Interviewer: The target is molybdopterin-guanine dinucleotide biosynthesis protein B: MKVVGFCGYSGSGKTTLVEQLVARLRLAGHRVSVVKHAHHEFDIDQPGKDSHRHRAAGAYEVVIASNRRLAKIREYDVEADPNPHQLIAELSDADWVLVEGFKHADLLKIEIWRAETGQRVQYPHDPFVVAIATDSPEALPSPTQLPVLDLNDADAVTAFLIRQAARHDYRSPYDDADNEAAYVAPAADAEPARRAGAAARRHDGAG

The starting antibody Fv, numbered sequentially along each chain, is: VH: EVKLVESGPELKKPGETVKISCKASGFTYTNYVMNWVKQAPGKGLKWMGWIDFDTGQTTYADDFKGRFAFSLETSASTAYLQINNLKNEDTATYFCARLRRSIGGFAYWGQGTTLTVSS VL: DIVMTQAPATLSVTPGDRVSLSCRASQSVSFRLYWYQQKSHESPRLLLKYATELASGIPSRFSGSGSGSDFTLTINSVEPEDVGMYYCQNIDDGLVTFGGGTKLEIK

Here is the predicted structure of the unmutated complex.
Amino acid sequence: MKVVGFCGYSGSGKTTLVEQLVARLRLAGHRVSVVKHAHHEFDIDQPGKDSHRHRAAGAYEVVIASNRRLAKIREYDVEADPNPHQLIAELSDADWVLVEGFKHADLLKIEIWRAETGQRVQYPHDPFVVAIATDSPEALPSPTQLPVLDLNDADAVTAFLIRQAARHDYRSPYDDADNEAAYVAPAADAEPARRAGAAARRHDGAG
Amino acid sequence: EVKLVESGPELKKPGETVKISCKASGFTYTNYVMNWVKQAPGKGLKWMGWIDFDTGQTTYADDFKGRFAFSLETSASTAYLQINNLKNEDTATYFCARLRRSIGGFAYWGQGTTLTVSS
Amino acid sequence: DIVMTQAPATLSVTPGDRVSLSCRASQSVSFRLYWYQQKSHESPRLLLKYATELASGIPSRFSGSGSGSDFTLTINSVEPEDVGMYYCQNIDDGLVTFGGGTKLEIK
């Protein structure tokens, strides 16, 4: 299972890019699931439905299924701040999981940035940001050696993810038995051993 | 087995330069960030910053901008901490600590390098 | 920047005691709060991840609680081998902050 996050401020184009990536990854034969951080109260259930009545009566969790759809709704007893890794654990049988939001997440993520938003960037100091998707690469407020992707070219972003697929192999931080002592990086599929650090490692003390 | 091995103890004079190494073994360094942590004698842990194994990108804590430089030698799986123009307050134990981007905590630490700076 | 304040600075206990160590953030922090143990002349050891989750190989007498700005490490029955320094840590937006530490002593 591969996981990638998408961080950026409201209005940066985060939701639009994620939608486009879902479509393209599915056309490439991948099963894709999404985790989204909701900033406001939400209810995808409908008043008057049995499931809604069960929740209104105090049910902690309701599972509804038909032959084509499953929905699960959990009502937290106390205000929660869900960990994105716990939400990923609710998913099954995905080839890719796209995580929209969770600015502070400790998982590999692409920062989406538009100059018109005037918003502060994460990539200079967040080691979990591994690429930037932007419409204005020349306007980035800090220099970077990270890959800079065209926010308006979802095919290129999709190709980037597929080329970097092994990097996005996900292991839950709760699965210490599967820690890095057991983790063997997959062999570079199409490349003889990458000459890691030849270009990137000569840039030290840049301050 | 994941292992971080730091270079041996250093005795230096003020104004000199030191270069501490942290050799990583038992893993590939893709998806890892090396952190450096200072502990002065009898004091707590103080984060100095990190270097990205994949890109060589660095971040320094405010107190460690200037005289401190992180670097990598990827062919040797080694991270370096260089301290220029040494001062007496640089006397400390220096740890390397690895952050795996999917683990989220400092699960692996070097044994520490003791630096003594005295006249 | 976030400041992590630990209390007490020193805690003297008898083996078998239940003890609690406090970690307070200057503002609400995300889920990324960690606890470390450092025995004399050793490297720090990860105890707890995400405030409440035991790291691999950590005895079940250790537990964590709290959220937002107030966090607690609890040792249900202190053993002599638990002597050492205890640090909380937040990692937020690539910035790492340690608390000042709590020293745990026997007697």

Designer: All structures and binding outcomes here are computed, not measured.

Interviewer: With H: and L: marking the antibody's chains, and target residues unprefixed, what about H:Tyr29 to Lys, H:Val33 to Lys and H:Asp54 to Tyr?

Designer: H:Tyr29 has no stable contact, H:Val33 rests on Pro127, and H:Asp54 forms a salt bridge with Arg167. The calculation strongly disfavors this variant and finds no reliable pose. Losing the bridge and putting charge against proline may both hurt.

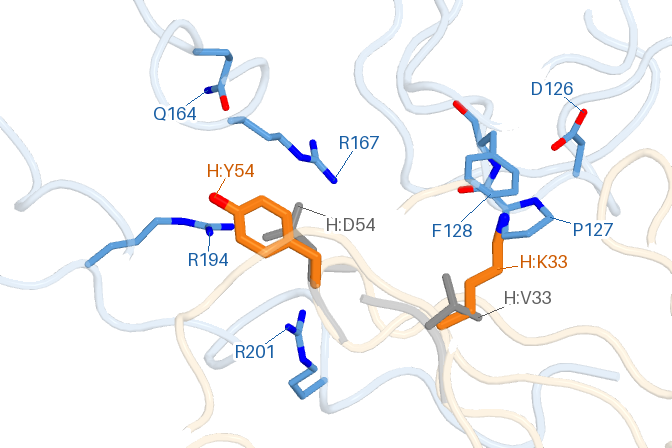
H:Asp54 to Tyr and H:Val33 to Lys, overlaid on the earlier pose near Pro127 and Arg167, with old side chains gray, new ones orange and target residues blue. The close-ups each come from a single predicted structure, whose polar contacts are dashed; the description keeps to bonds found in a majority of the models.

Interviewer: And H:Asn31 to Arg with L:Tyr50 to Trp?

Designer: H:Asn31 hydrogen-bonds to Arg167. L:Tyr50 bonds to Asp106 and lies against His85, Pro173 and Tyr174. Computed binding drops sharply, leaving the pose uncertain. Arginine may repel Arg167, while tryptophan is bulkier and lacks the hydroxyl.

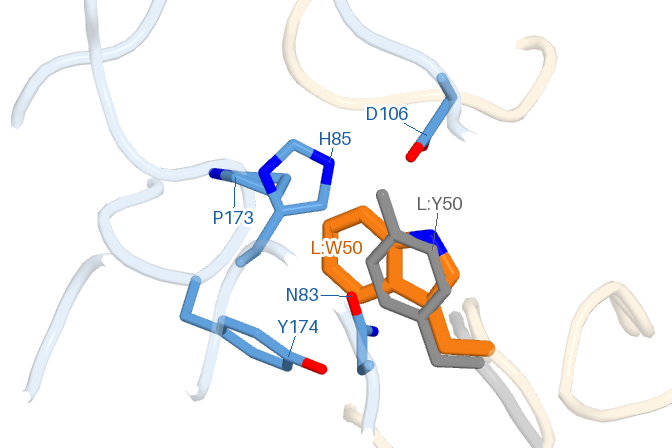
L:Tyr50 to Trp, overlaid on the earlier pose near His85, Asp106 and Pro173.

Interviewer: What about H:Thr55 to Ser and L:Phe31 to Tyr?

Designer: H:Thr55 grazes Gln145 and Leu146, while L:Phe31 contacts Asn83, Pro84 and Ala105. This ranks better and becomes the working design. In a shifted pose, serine only brushes Gln145. Tyrosine keeps the Asn83 and Pro84 packing and hydrogen-bonds to Asp106, the likelier source of the gain.

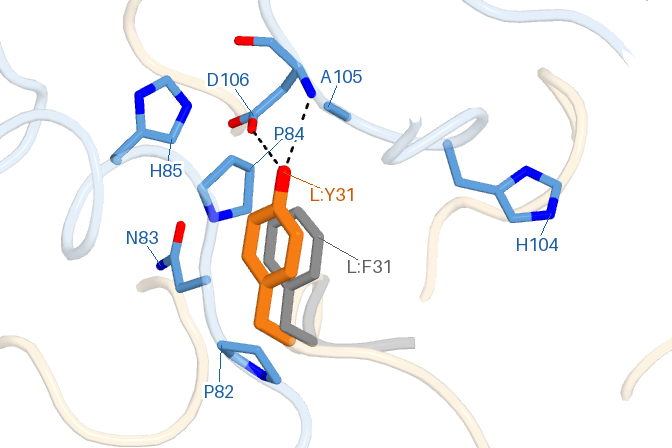
L:Phe31 to Tyr beside Asn83, Pro84 and Asp106.

Interviewer: How about H:Leu99 to Asn with H:Ser102 to Asn?

Designer: H:Leu99 leans on Phe128, and H:Ser102 skims Phe128, Arg171 and Pro173. The pair is predicted to bind far more weakly. The pose moves, H:Asn99 loses touch with the target, and H:Asn102 makes only glancing contacts. Phe128 probably prefers a nonpolar neighbor.

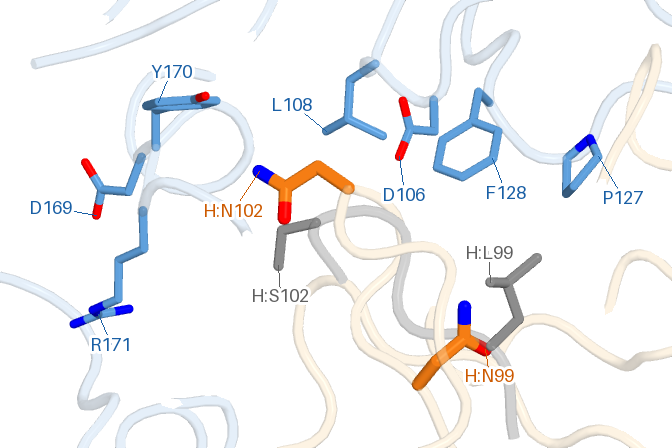
H:Ser102 to Asn and H:Leu99 to Asn near Phe128, Asp169 and Tyr170.

Interviewer: And H:Gln57 to Arg, H:Ser102 to Asn and L:Asp93 to Ser?

Designer: H:Gln57 bonds to the backbone of Tyr123 and Pro124, H:Ser102 has its light contacts, and L:Asp93 bonds to His104. Computed binding goes up, so all three replacements join the working design. With the pose adjusted, H:Arg57 bonds to the backbone of Tyr123, Asp126, Pro127 and Val129 and lies against Leu146; its long, donor-rich side chain suits exposed carbonyls. H:Asn102 bonds to Asp169's backbone. L:Ser93 keeps the His104 bond and meets Asp126 without a like charge. Each could contribute, and asparagine's fit here makes losing H:Leu99 the likelier problem before.

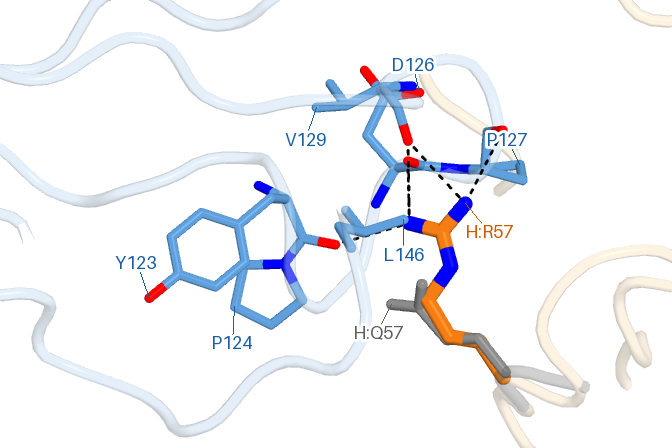
H:Gln57 to Arg among Tyr123, Asp126, Pro127, Val129 and Leu146.

Interviewer: What of H:Arg57 to Leu, L:Glu53 to Val and L:Ser56 to Thr?

Designer: H:Arg57 holds that backbone network, L:Glu53 touches Tyr174, and L:Ser56 has no lasting contact. The variant ranks worse. Valine still meets Tyr174 and threonine grazes Glu180, but leucine disengages, probably because its side chain cannot donate hydrogen bonds.

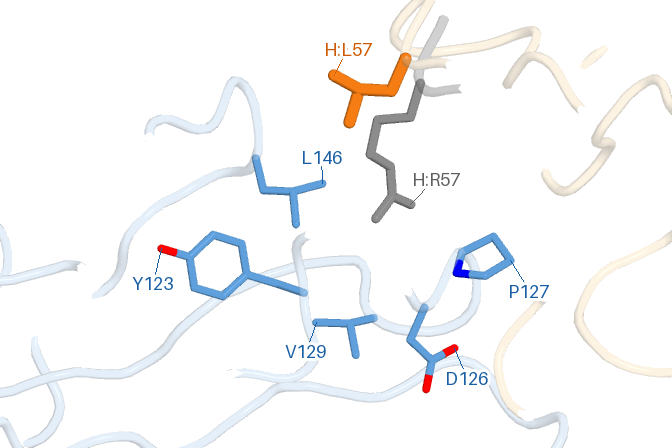
H:Arg57 to Leu near Tyr123, Asp126 and Val129.

Interviewer: And H:Asp54 to Leu, H:Thr59 to Ile and L:Asp92 to Glu?

Designer: H:Asp54 pairs with Arg167, H:Thr59 brushes His125, and L:Asp92 bonds to His104. Together they are heavily disfavored by the calculation. Isoleucine stays marginal, while leucine and glutamate merely rest against Arg167 and His104. Packing apparently cannot make up for the lost polar interactions.

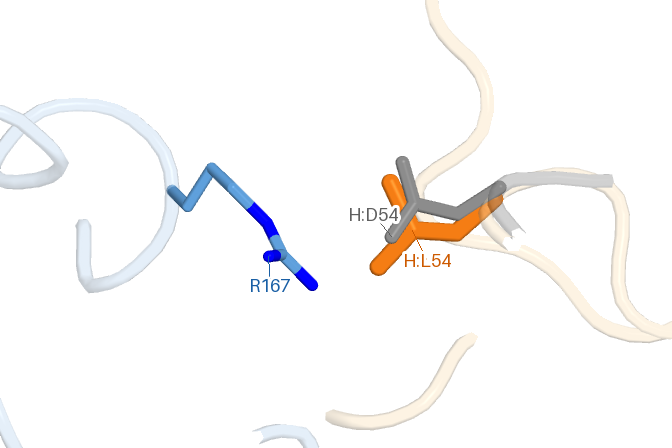
H:Asp54 to Leu beside Arg167.

Interviewer: What about H:Val33 to Ala with H:Ile103 to Leu?

Designer: H:Val33 now only grazes Pro127, as H:Ile103 does Asp106 and Arg171. Computed binding goes down. Both new residues also make faint contacts, and H:Thr30 loses its backbone bond to Arg167, though other contacts appear. These changes offer no clear explanation.

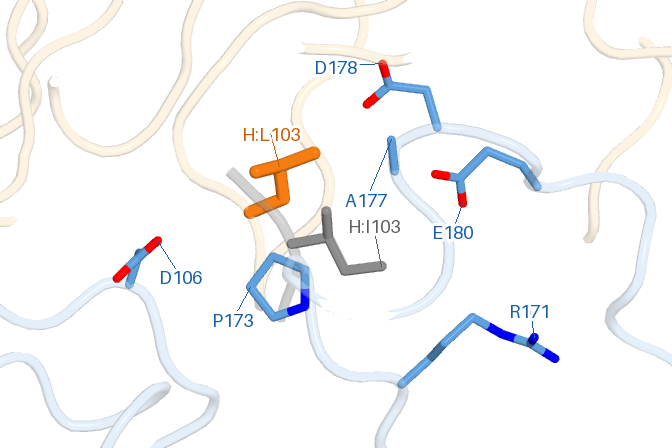
H:Ile103 to Leu near Asp106, Ala177 and Asp178.

Interviewer: How about H:Arg101 to Asn, L:Tyr31 to Arg and L:Ala55 to Gly?

Designer: H:Arg101 lies against Leu108, Phe128 and Val130 and bonds to the backbone of Leu107 and Pro127. L:Tyr31 contacts Asn83, Pro84 and His85 and bonds to Asp106. L:Ala55 has no regular partner. This ranks far worse. The pose changes, asparagine only skims Arg171, and L:Arg31 meets Asp81 instead. Asparagine is probably too short for the hydrophobic patch, and losing the tyrosine may add to the cost.

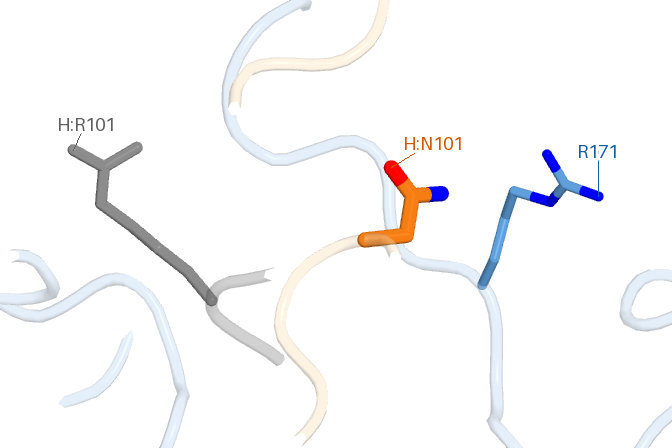
H:Arg101 to Asn near Arg171, with the old binder overlaid on the new pose.

Interviewer: And H:Asn31 to Ser, H:Arg98 to Lys and H:Ala107 to Tyr?

Designer: Of these, only H:Asn31 steadily engages the target, at Arg167. The variant is predicted to bind more weakly. Serine scarcely reaches Arg167, the other two remain unengaged, and in the shifted pose H:Thr30 and H:Arg101 lose contacts. A looser hold on Arg167 may be responsible.

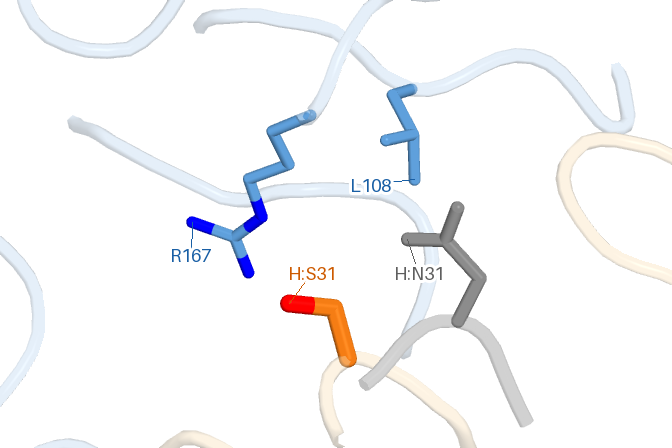
H:Asn31 to Ser near Leu108 and Arg167.

Interviewer: What about H:Leu99 to Arg with L:Tyr31 to Arg?

Designer: H:Leu99 sits on Phe128, and L:Tyr31 spans Pro84 and Asp106. Computed binding falls steeply, with no dependable pose. Both sites may need their hydrophobic or aromatic packing, though the effects cannot be separated.

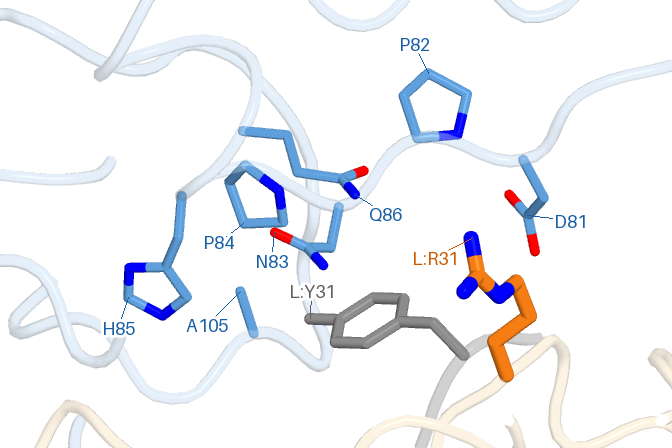
L:Tyr31 to Arg near Asn83, Pro84 and His85.

Interviewer: And H:Trp50 to Leu, H:Asp54 to Thr and L:Ser28 to Thr?

Designer: H:Trp50 covers Pro127, H:Asp54 bridges to Arg167, and L:Ser28 brushes Asp81. The calculation disfavors this set. The pose moves, leucine hardly meets Pro127, H:Thr54 only grazes Arg167, and L:Thr28 has no stable contact. Giving up ring-on-proline packing and a charge pair plausibly explains it.

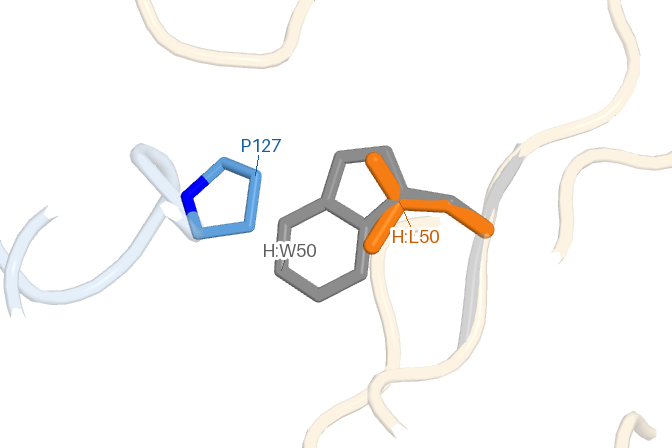
H:Trp50 to Leu beside Pro127, with the old binder overlaid on the new pose.

Interviewer: What of H:Arg57 to Glu, H:Arg101 to Pro and H:Asn102 to Asp?

Designer: The arginines hold the loop around Pro127 and the Phe128 patch, while H:Asn102 contacts Asp169 and Tyr170. Predicted binding is much weaker, and no trustworthy pose emerges. Acids probably suit neither carbonyls nor the vicinity of Asp126 and Asp169, and proline lacks both reach and a backbone NH.

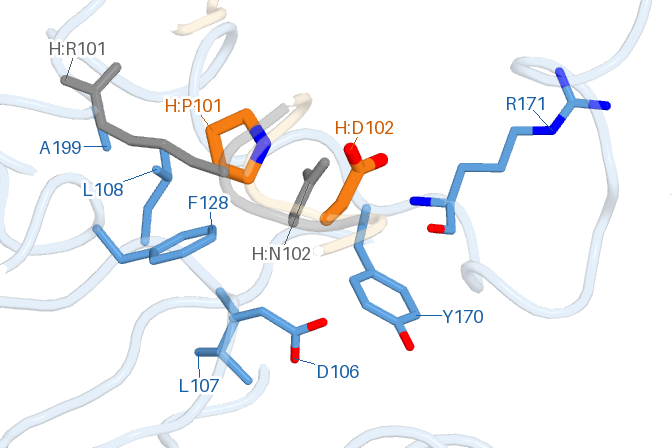
H:Arg101 to Pro and H:Asn102 to Asp near Leu107, Leu108, Phe128 and Tyr170.

Interviewer: How about H:Arg57 to Gln, L:Tyr31 to Phe and L:Ser93 to Asp?

Designer: These restore starting residues where arginine bonds to the target backbone, tyrosine to Asp106 and serine to His104. The variant ranks much worse. In an altered pose, glutamine bonds only to Tyr123, phenylalanine loses the Asp106 bond, and aspartate keeps His104 but sits near the like-charged Asp126. This supports the earlier replacements as a group.

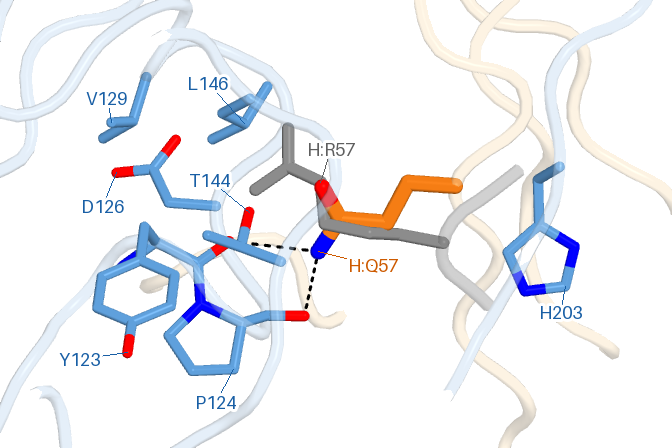
H:Arg57 to Gln near Tyr123, Asp126 and Val129.

Interviewer: And H:Asn31 to Asp, H:Tyr108 to Asn and L:Ala55 to Glu?

Designer: H:Asn31 hydrogen-bonds to Arg167; the others have no persistent contact. The calculation favors this variant, and all three replacements enter the working design. H:Asp31 forms a salt bridge with Arg167, while the other two stay unengaged. The pose shifts, bringing H:Ser55 against Leu146 and H:Ile103 against Pro173. The charge pair is the likeliest cause, though it is not isolated.

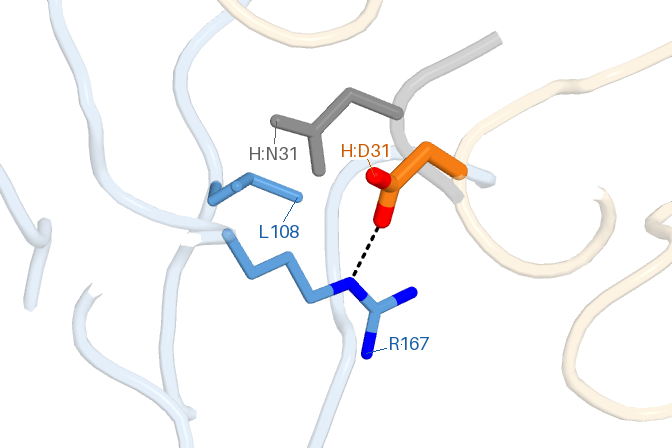
H:Asn31 to Asp near Leu108 and Arg167.

Interviewer: Which design is best overall?

Designer: That last one, which ranks far better than the start and has a confidently predicted interface: VH: EVKLVESGPELKKPGETVKISCKASGFTYTDYVMNWVKQAPGKGLKWMGWIDFDSGRTTYADDFKGRFAFSLETSASTAYLQINNLKNEDTATYFCARLRRNIGGFANWGQGTTLTVSS VL: DIVMTQAPATLSVTPGDRVSLSCRASQSVSYRLYWYQQKSHESPRLLLKYATELESGIPSRFSGSGSGSDFTLTINSVEPEDVGMYYCQNIDSGLVTFGGGTKLEIK

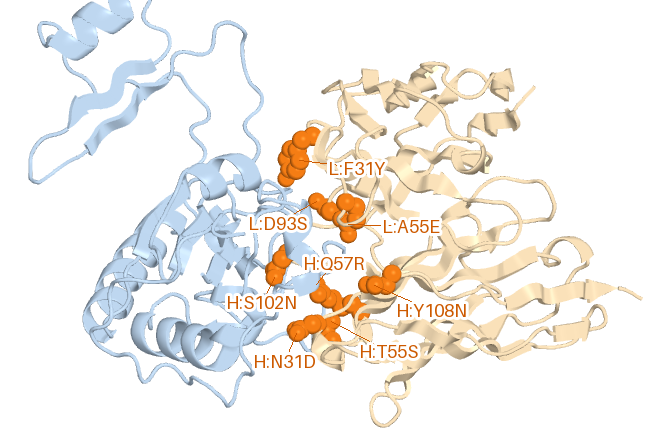
The final complex, with the target pale blue, the binder pale orange and side chains differing from the start as orange spheres.

Interviewer: What does this target want from a binder?

Designer: The predictions favor acids at H:31 and H:54 to pair with Arg167, and arginine at H:57 to bond with the backbone between Tyr123 and Val129. They favor H:Trp50 and H:Val33 against Pro127, with H:Leu99 and the long H:Arg101 against Phe128. Tyrosines at L:31 and L:50 combine ring packing with bonds to Asp106, while neutral, polar H:Asn102 and L:Ser93 suit Asp169's backbone and His104.

Since replacements came in groups, individual preferences remain inferences. The predictions argue against removing the acid at H:54, placing a positive charge at H:31, putting acids near Asp126, shortening either arginine, or trading H:Leu99 or L:Tyr31 for residues that give up their packing.